Tuning a minibinder against a KipI family inhibitor

A phenylalanine set in a loop between a glycine and an alanine, with a proline just beyond, marks the site considered here. It belongs to a KipI family sensor histidine kinase inhibitor from Actinomycetes, and the binder is a helical protein of 70 residues. Every structure and binding outcome described here is computed, not measured.

Target sequence: MQVLPVGPEALLVDLDGHPDVLGAVAAVGAALRDARERGELPGVVDVVPAARTVLVTAPGDREALREVRALLASVDTAAVPDRAEAGSVELAVHYDGEDLELVARDAGCSVDEVVTLHTGATLTVAFGGFAPGFAYLSGLPAPLQQPRLDTPRPRIPAGAVGVAGEFGGVYPRASPGGWRLLGRLTEDAPVLFDPHRDPPALLQPGTTVRFRDAG

Starting binder sequence: MTLEELMDKLFDARFDLEEYKEVAEEAKAYAKEHPEEKDIVKFILRATFNDGERKPAKDYLVVSNIIFSI

The predicted pose of the binder on its target:
Amino acid sequence: MQVLPVGPEALLVDLDGHPDVLGAVAAVGAALRDARERGELPGVVDVVPAARTVLVTAPGDREALREVRALLASVDTAAVPDRAEAGSVELAVHYDGEDLELVARDAGCSVDEVVTLHTGATLTVAFGGFAPGFAYLSGLPAPLQQPRLDTPRPRIPAGAVGVAGEFGGVYPRASPGGWRLLGRLTEDAPVLFDPHRDPPALLQPGTTVRFRDAG
Amino acid sequence: MTLEELMDKLFDARFDLEEYKEVAEEAKAYAKEHPEEKDIVKFILRATFNDGERKPAKDYLVVSNIIFSI
């Protein structure tokens, strides 16, 4: 773990080379979020995890960044955090995805079993990216950890629910993509990204997500 | 230029660091002209850059420095 300054107001925690990079990102992000929630890091404004880094911002507060460095020295990057405090979201899904049969075949199970595995999982937002409001959801059961499509689709509609690699996710806007599609959010689903909401993204790092079969 | 047009440009540039840096400078100009939207511009920059590809830490530092200049 390296801790790199980003100007006078931030630190970048680099976890590249860790044997479990995403687990280490989650451990660091959780430790910083939990400490901020306990009031131990009052100058920290943002904790922003990514695929192998955590960005920590403390505008105008050099002492807060020292406190962050001290905390980071004691973080067990192999620990599994207990994360009831980040909130939870349930999303209703029509499991009519174009790739359900493909996912079932490669998983070695039925389409009904794919749906049971997906709805039975408690997933966690590892980080946001790709598009505003898109969240990479960790904790997929192994059979759902699927390769991308051989040929990406030129247009995936907003609300599409998919899997790729170790991640689940929901597309907040129409876009090209190679994720295997299990379904779509119901029409009454909450808005994933609203630039006028605070926070603008529904799915924040550390939030738990569960999917429900809406039939 | 609208916020939605800026988002589209950043989304289109997200796989090329040099192109992304150029559009990020447009994002800075936009935020200067619309100071009430500064925080959402920073959010969009973070979100569009962080695309699930394993990027080098140096690339995150470049983009993070741009965001903090806003």

That phenylalanine is the target's Phe130. In the starting model, binder helix 1 lies against it and reaches target Arg173, while helix 3 covers target Pro132, Phe193, Pro195 and Pro200. The following binder loop hydrogen-bonds to the backbone around Phe130, and helix 4 rests on neighbouring target strands. Each variant is compared with the template, the best design so far, which is initially the starting binder.

With F43Y/R54N, predicted affinity increases. Binder Phe43, in helix 3, packs against target Pro132, Phe193, Pro200 and Ala201. Tyrosine keeps the Pro132 and Phe193 contacts and adds a hydrogen bond to the backbone of target Gly133. In the binder loop, Asn54 gives up the contact that Arg54 made with target Arg52. Both the new bond and the removal of a positive charge beside another could help. This variant becomes the template.

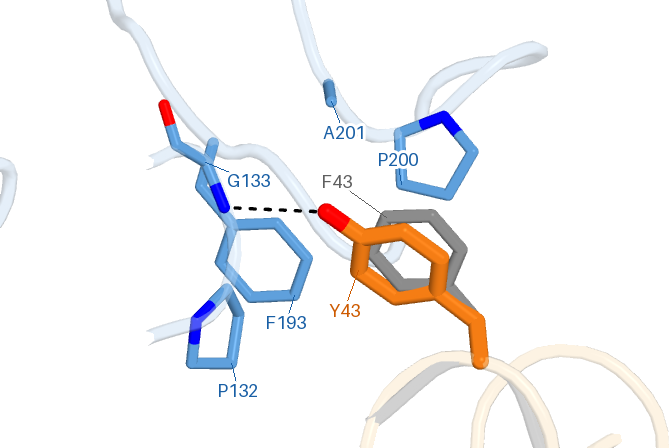
F43Y near target Pro132, Gly133 and Phe193, with the old side chain in gray, the new one in orange and target residues in blue. Throughout, dashed lines are the polar contacts of just the one model drawn; some don't hold up in repeat predictions, and the text doesn't count them.

Predicted affinity decreases sharply for E53Q/S64R. Binder Ser64, in helix 4, hydrogen-bonds to target Asp46 and Thr57, whereas arginine loses those bonds and lies against target Leu55. Loop residue 53 of the binder goes from marginal contact to none that persists. The serine looks like the greater loss, though this pair cannot establish that.

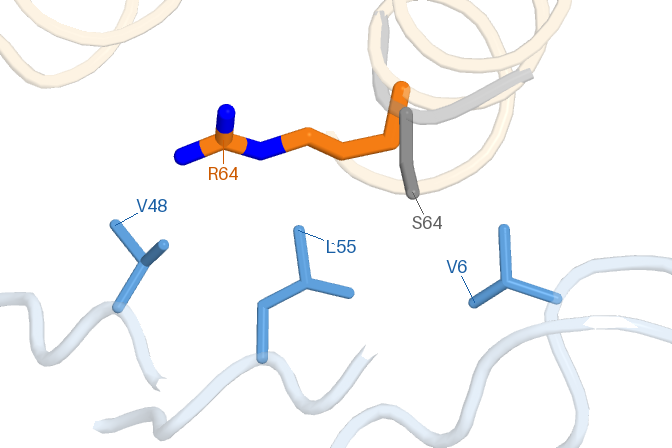
S64R with target Val6, Val48 and Leu55.

F68R leaves predicted affinity essentially unchanged. Binder Phe68, in helix 4, rests on target Val45 and Pro59. Arginine keeps both contacts, as its long aliphatic stem allows, and hydrogen-bonds to the Pro59 backbone. Binder Ala47 and Thr48 meanwhile lose their packing on target Pro132, perhaps offsetting the gain. The template keeps phenylalanine.

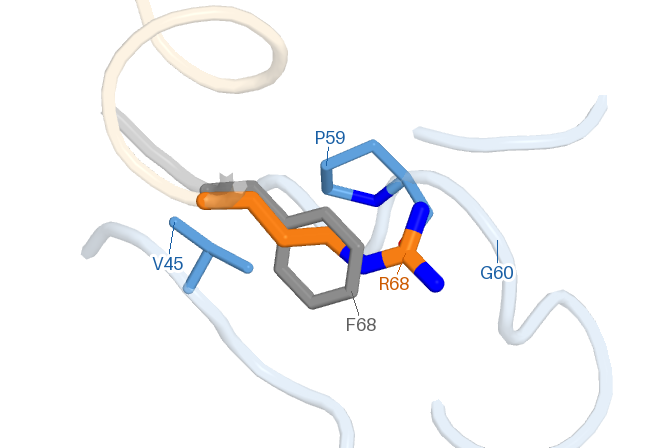
F68R beside target Val45, Pro59 and Gly60.

F11W/I67V brings a large decrease in predicted affinity. In helix 1, binder Phe11 fits against target Phe130, Ala131, Arg173 and Ser175. Tryptophan retains Phe130 and Ser175 but exchanges the others for Pro176, and helix 3 loses some packing on target Pro132. The larger ring may fit poorly here. Binder Ile67, in helix 4, only grazes the target and valine makes no lasting contact, but that mutation may also contribute.

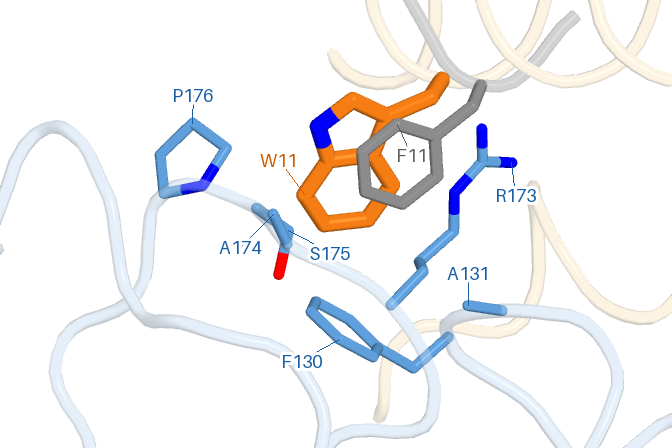
F11W among target Phe130, Ala131, Arg173, Ser175 and Pro176.

For L61K/N65I, both in helix 4, predicted affinity decreases. Binder Leu61 packs on target Glu9, Ala10 and Thr57, while lysine touches Val6 instead, forming no salt bridge with Glu9. Isoleucine at binder position 65 loses the asparagine's contact with target Pro59. Thinner packing along this helix is a plausible cause.

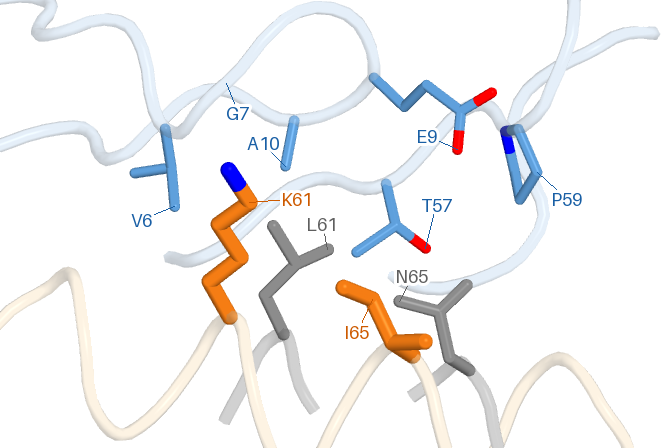
L61K/N65I with target Val6, Glu9, Ala10, Thr57 and Pro59.

Predicted affinity decreases steeply with R14T/I67M. Binder Arg14, in helix 1, and its threonine replacement both just brush target Phe130, and Met67 is as peripheral as the isoleucine was. These contacts explain little. Elsewhere, binder Tyr43 and Arg46 lose their hydrogen bonds to the target backbone, suggesting a shift in how the binder sits.

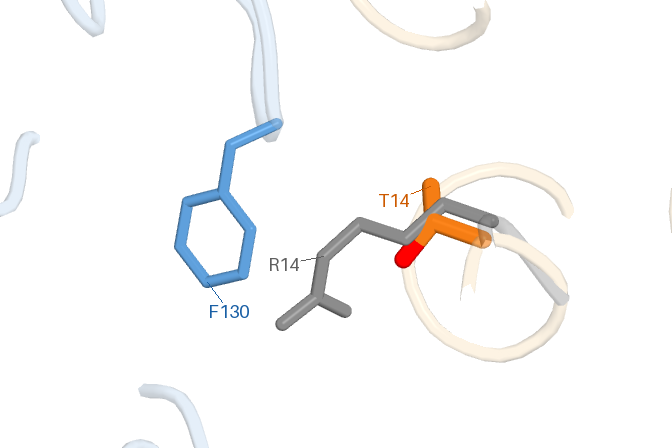
R14T next to target Phe130.

S64R on its own causes a large decrease in predicted affinity. The binder serine's hydrogen bonds to target Asp46 and Thr57 disappear, and arginine only skims Glu9, Ala10 and Thr57. Although it could in principle pair with a nearby acid, it seems too long for a space that suits a small hydroxyl. This mutation is enough to account for the earlier E53Q/S64R result.

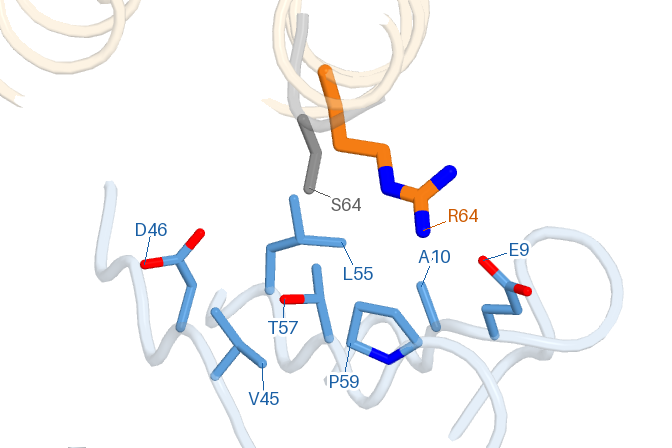
S64R near target Glu9, Ala10, Asp46 and Thr57.

With M7L/D51F, predicted affinity holds about steady. At binder position 7 in helix 1, leucine keeps methionine's contact with target Pro132 and trades Phe193 for Arg173. In the binder loop, Phe51 packs on target Ala50, but the backbone hydrogen bond from this position to target Tyr136 is lost. The exchanges may be neutral or may cancel, and neither mutation is kept.

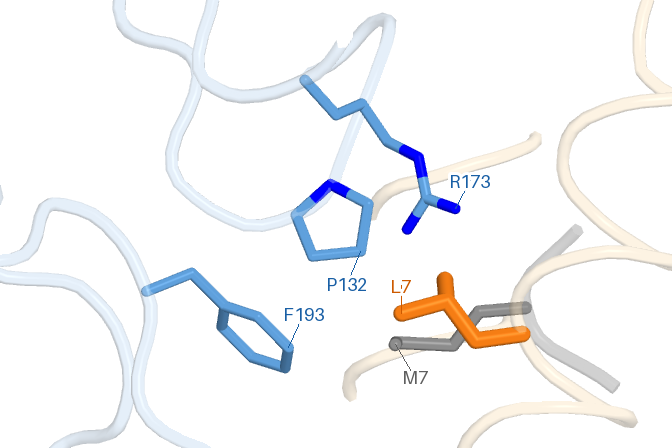
M7L with target Pro132, Arg173 and Phe193.

I40T/Y60S decreases predicted affinity substantially. Binder Ile40, in helix 3, covers target Phe193, Pro195 and Pro200. Threonine gains a hydrogen bond to the Pro195 backbone but lets go of Phe193. In helix 4, binder Tyr60 packs on target Val48 and Leu55, whereas serine hardly reaches Leu55. Both mutations put small polar groups against nonpolar surface, a cost the new bond apparently cannot repay.

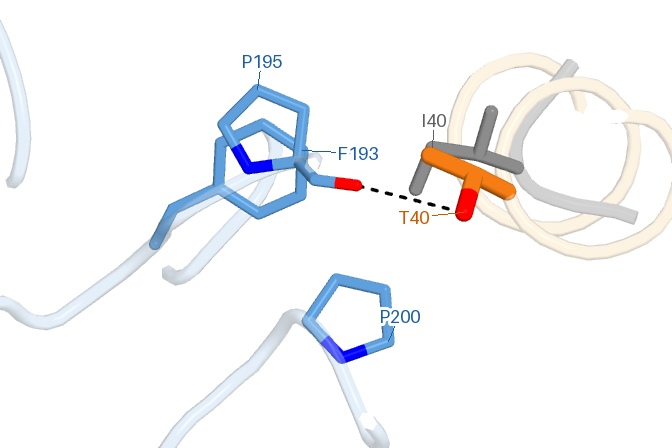
I40T facing target Phe193, Pro195 and Pro200.

F11H/R14Q increases predicted affinity. Binder His11 still packs on target Phe130 and Ser175, and also hydrogen-bonds to the Phe130 backbone, which a phenyl ring cannot do. Binder Gln14 bonds to the backbone of the same residue, where arginine made only glancing contact. Binder Glu4 also gains a salt bridge to target Arg173. The loop's exposed backbone appears to welcome polar partners of suitable reach, although the two mutations' shares are unknown. Both enter the template.

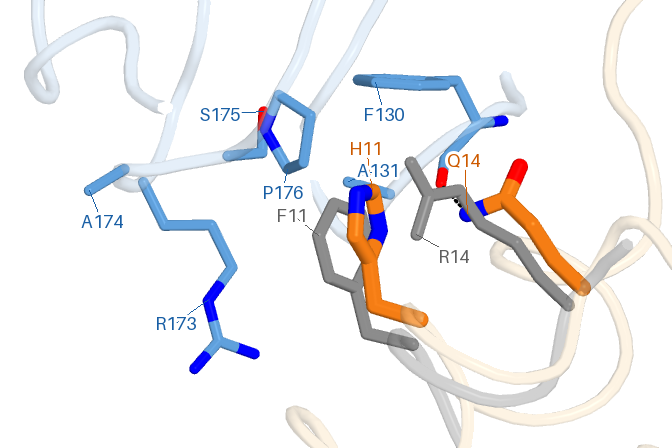
F11H/R14Q with target Phe130, Ala131, Arg173 and Ser175.

A large decrease in predicted affinity follows D8S. Binder Asp8, in helix 1, forms a salt bridge with target Arg173. Serine still hydrogen-bonds to that arginine but carries no charge, and binder Met7 loses contact with target Pro132. Since this is a lone mutation, it suggests that a neutral hydrogen bond is a poor substitute for the ion pair.

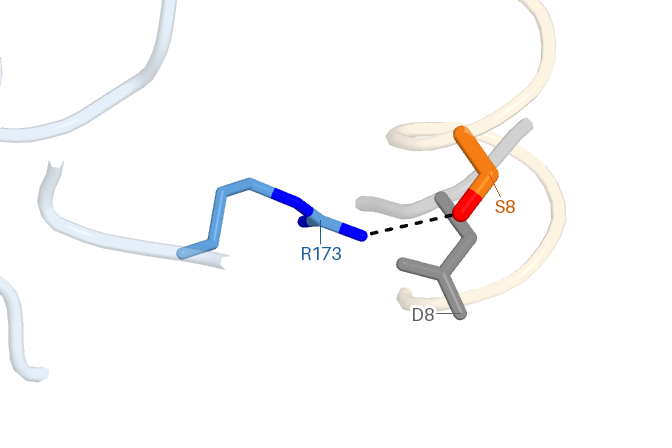
D8S opposite target Arg173.

With E4W/I67H, predicted affinity decreases markedly. Tryptophan at binder position 4 packs on target Arg173, Phe193 and Pro195, but forfeits the glutamate's salt bridge to Arg173. Binder His67 has no stable contact. Charge may matter more than added surface here. However, valine, methionine and histidine at position 67 have each accompanied a large decrease, so the isoleucine could matter in ways its contacts do not reveal.

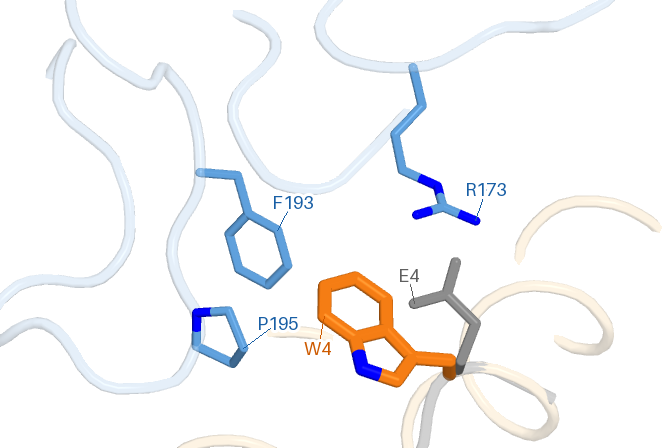
E4W against target Arg173, Phe193 and Pro195.

L3V/L61E also produces a steep decrease in predicted affinity. Binder Leu3, early in helix 1, packs on target Pro195, a contact the shorter valine loses. Binder position 61 moves from target Glu9 and Thr57 to Val6 and Gly7. Salt bridges from binder Glu4 to target Arg173 and from binder Glu53 to target Arg148 also vanish. Helix 1 may be loosening, but the pair leaves the cause open.

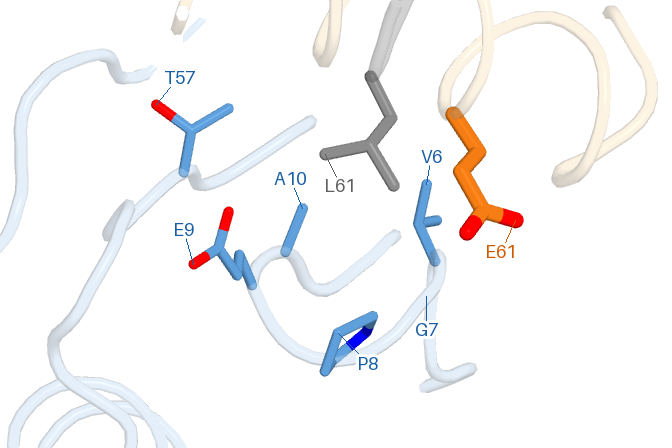
L61E with target Val6, Gly7, Glu9 and Thr57.

For D8W/Y43V, predicted affinity decreases greatly, and the complex cannot be modelled reliably, so the new contacts are unknown. The mutations remove binder Asp8, which pairs with target Arg173, and the binder Tyr43 ring, which packs on target Pro132 and Phe193 and bonds to Gly133. Losing anchors on both helices at once plausibly leaves the binder without a defined seat.

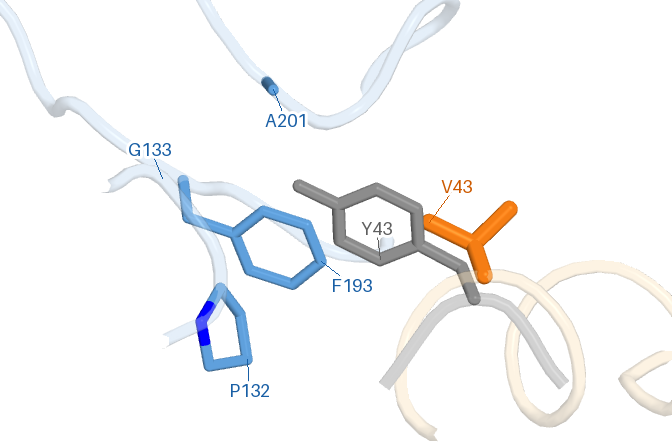
D8W/Y43V, shown at binder position 43 with target Pro132, Gly133, Phe193 and Ala201.

Predicted affinity increases with A47V. Binder residue 47, in helix 3, keeps its backbone-to-backbone hydrogen bond with target Phe130, while valine's extra methyl groups add packing on target Gly128 and Pro132. Glycine has no side chain, so the loop probably leaves a shallow hollow that valine fills better than alanine. Val47 joins the template.

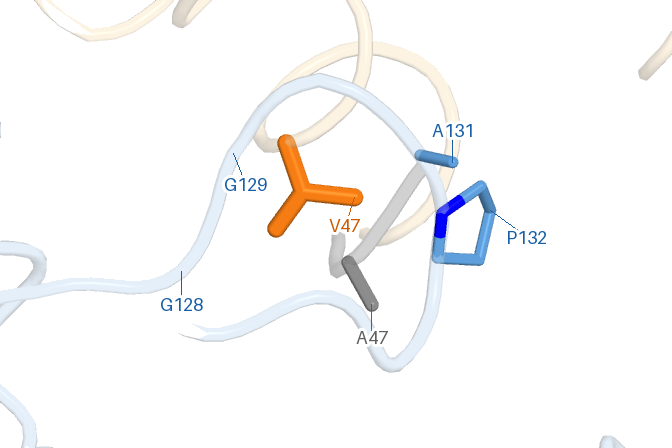
A47V beside target Gly128, Gly129, Ala131 and Pro132.

Y60I/L61E gives an increase in predicted affinity. In the current template, binder Tyr60 packs only on target Leu12, while isoleucine engages Val6, Leu12 and Leu55, a good match for a branched aliphatic side chain. Binder Glu61 keeps leucine's contact with target Val6, exchanges Leu12 for Gly7 and hydrogen-bonds to the Gly7 backbone. Binder Arg46 loses a salt bridge to target Asp46 but packs on Val48 and Leu55. Because L61E also appeared in a much poorer variant, its value is uncertain and may depend on context. Both mutations are kept.

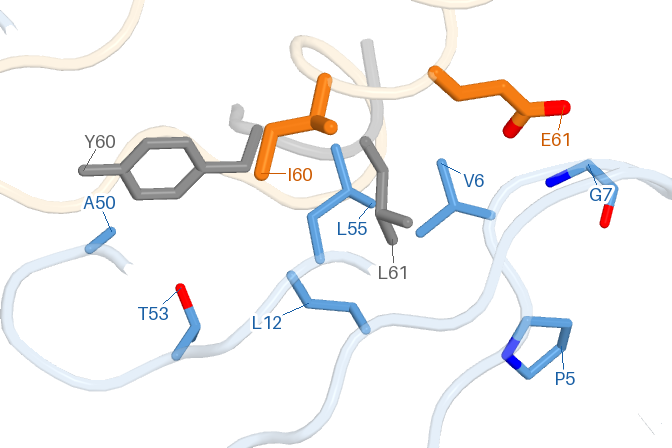
Y60I/L61E with target Val6, Gly7, Leu12 and Leu55.

That variant is the best overall. It carries F11H/R14Q/F43Y/A47V/R54N/Y60I/L61E, has a confidently modelled interface, and shows a large increase in predicted affinity over the start.

Final binder sequence: MTLEELMDKLHDAQFDLEEYKEVAEEAKAYAKEHPEEKDIVKYILRVTFNDGENKPAKDIEVVSNIIFSI

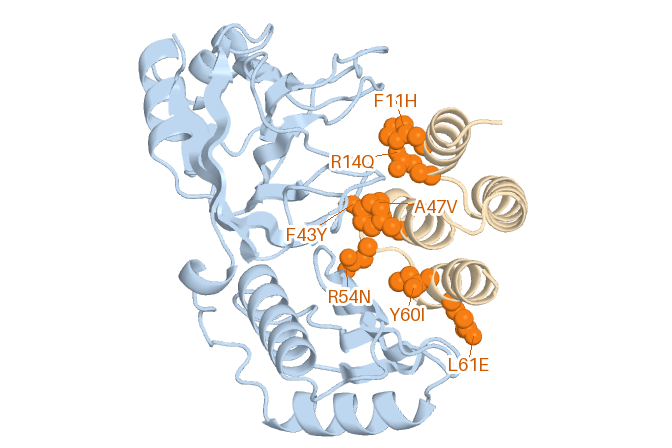
The final complex, with the target in pale blue, the binder in pale orange and side chains that differ from the start as orange spheres.

Against this target, the predictions favor a binder that satisfies the backbone of the Phe130 loop while covering the nonpolar surface around it. On the binder, that means hydrogen-bonding side chains such as His11 and Gln14, a compact hydrophobic Val47, and the backbone pairing of residues 47 and 50. The target's Pro132, Phe193, Pro195 and Pro200 patch appears to want hydrophobic residues at binder positions 3, 7 and 40 and an aromatic ring at 43. Target Arg173 is best met by an acid at binder position 8, and possibly at 4. On the strands, the models prefer a branched hydrophobe at binder position 60 and serine over arginine at 64, accept glutamate at 61 alongside Ile60, and tolerate either phenylalanine or arginine at 68.

The clearest things to avoid, by these predictions, are removing the charge at binder position 8 and crowding position 64. Paired mutations also caution against tryptophan at 4 or 11, a shorter side chain at 3, small polar residues at 14, 40 or 60, and replacing Ile67. An added hydrogen bond or contact seems most useful when it preserves the packing and charge pairing already in place.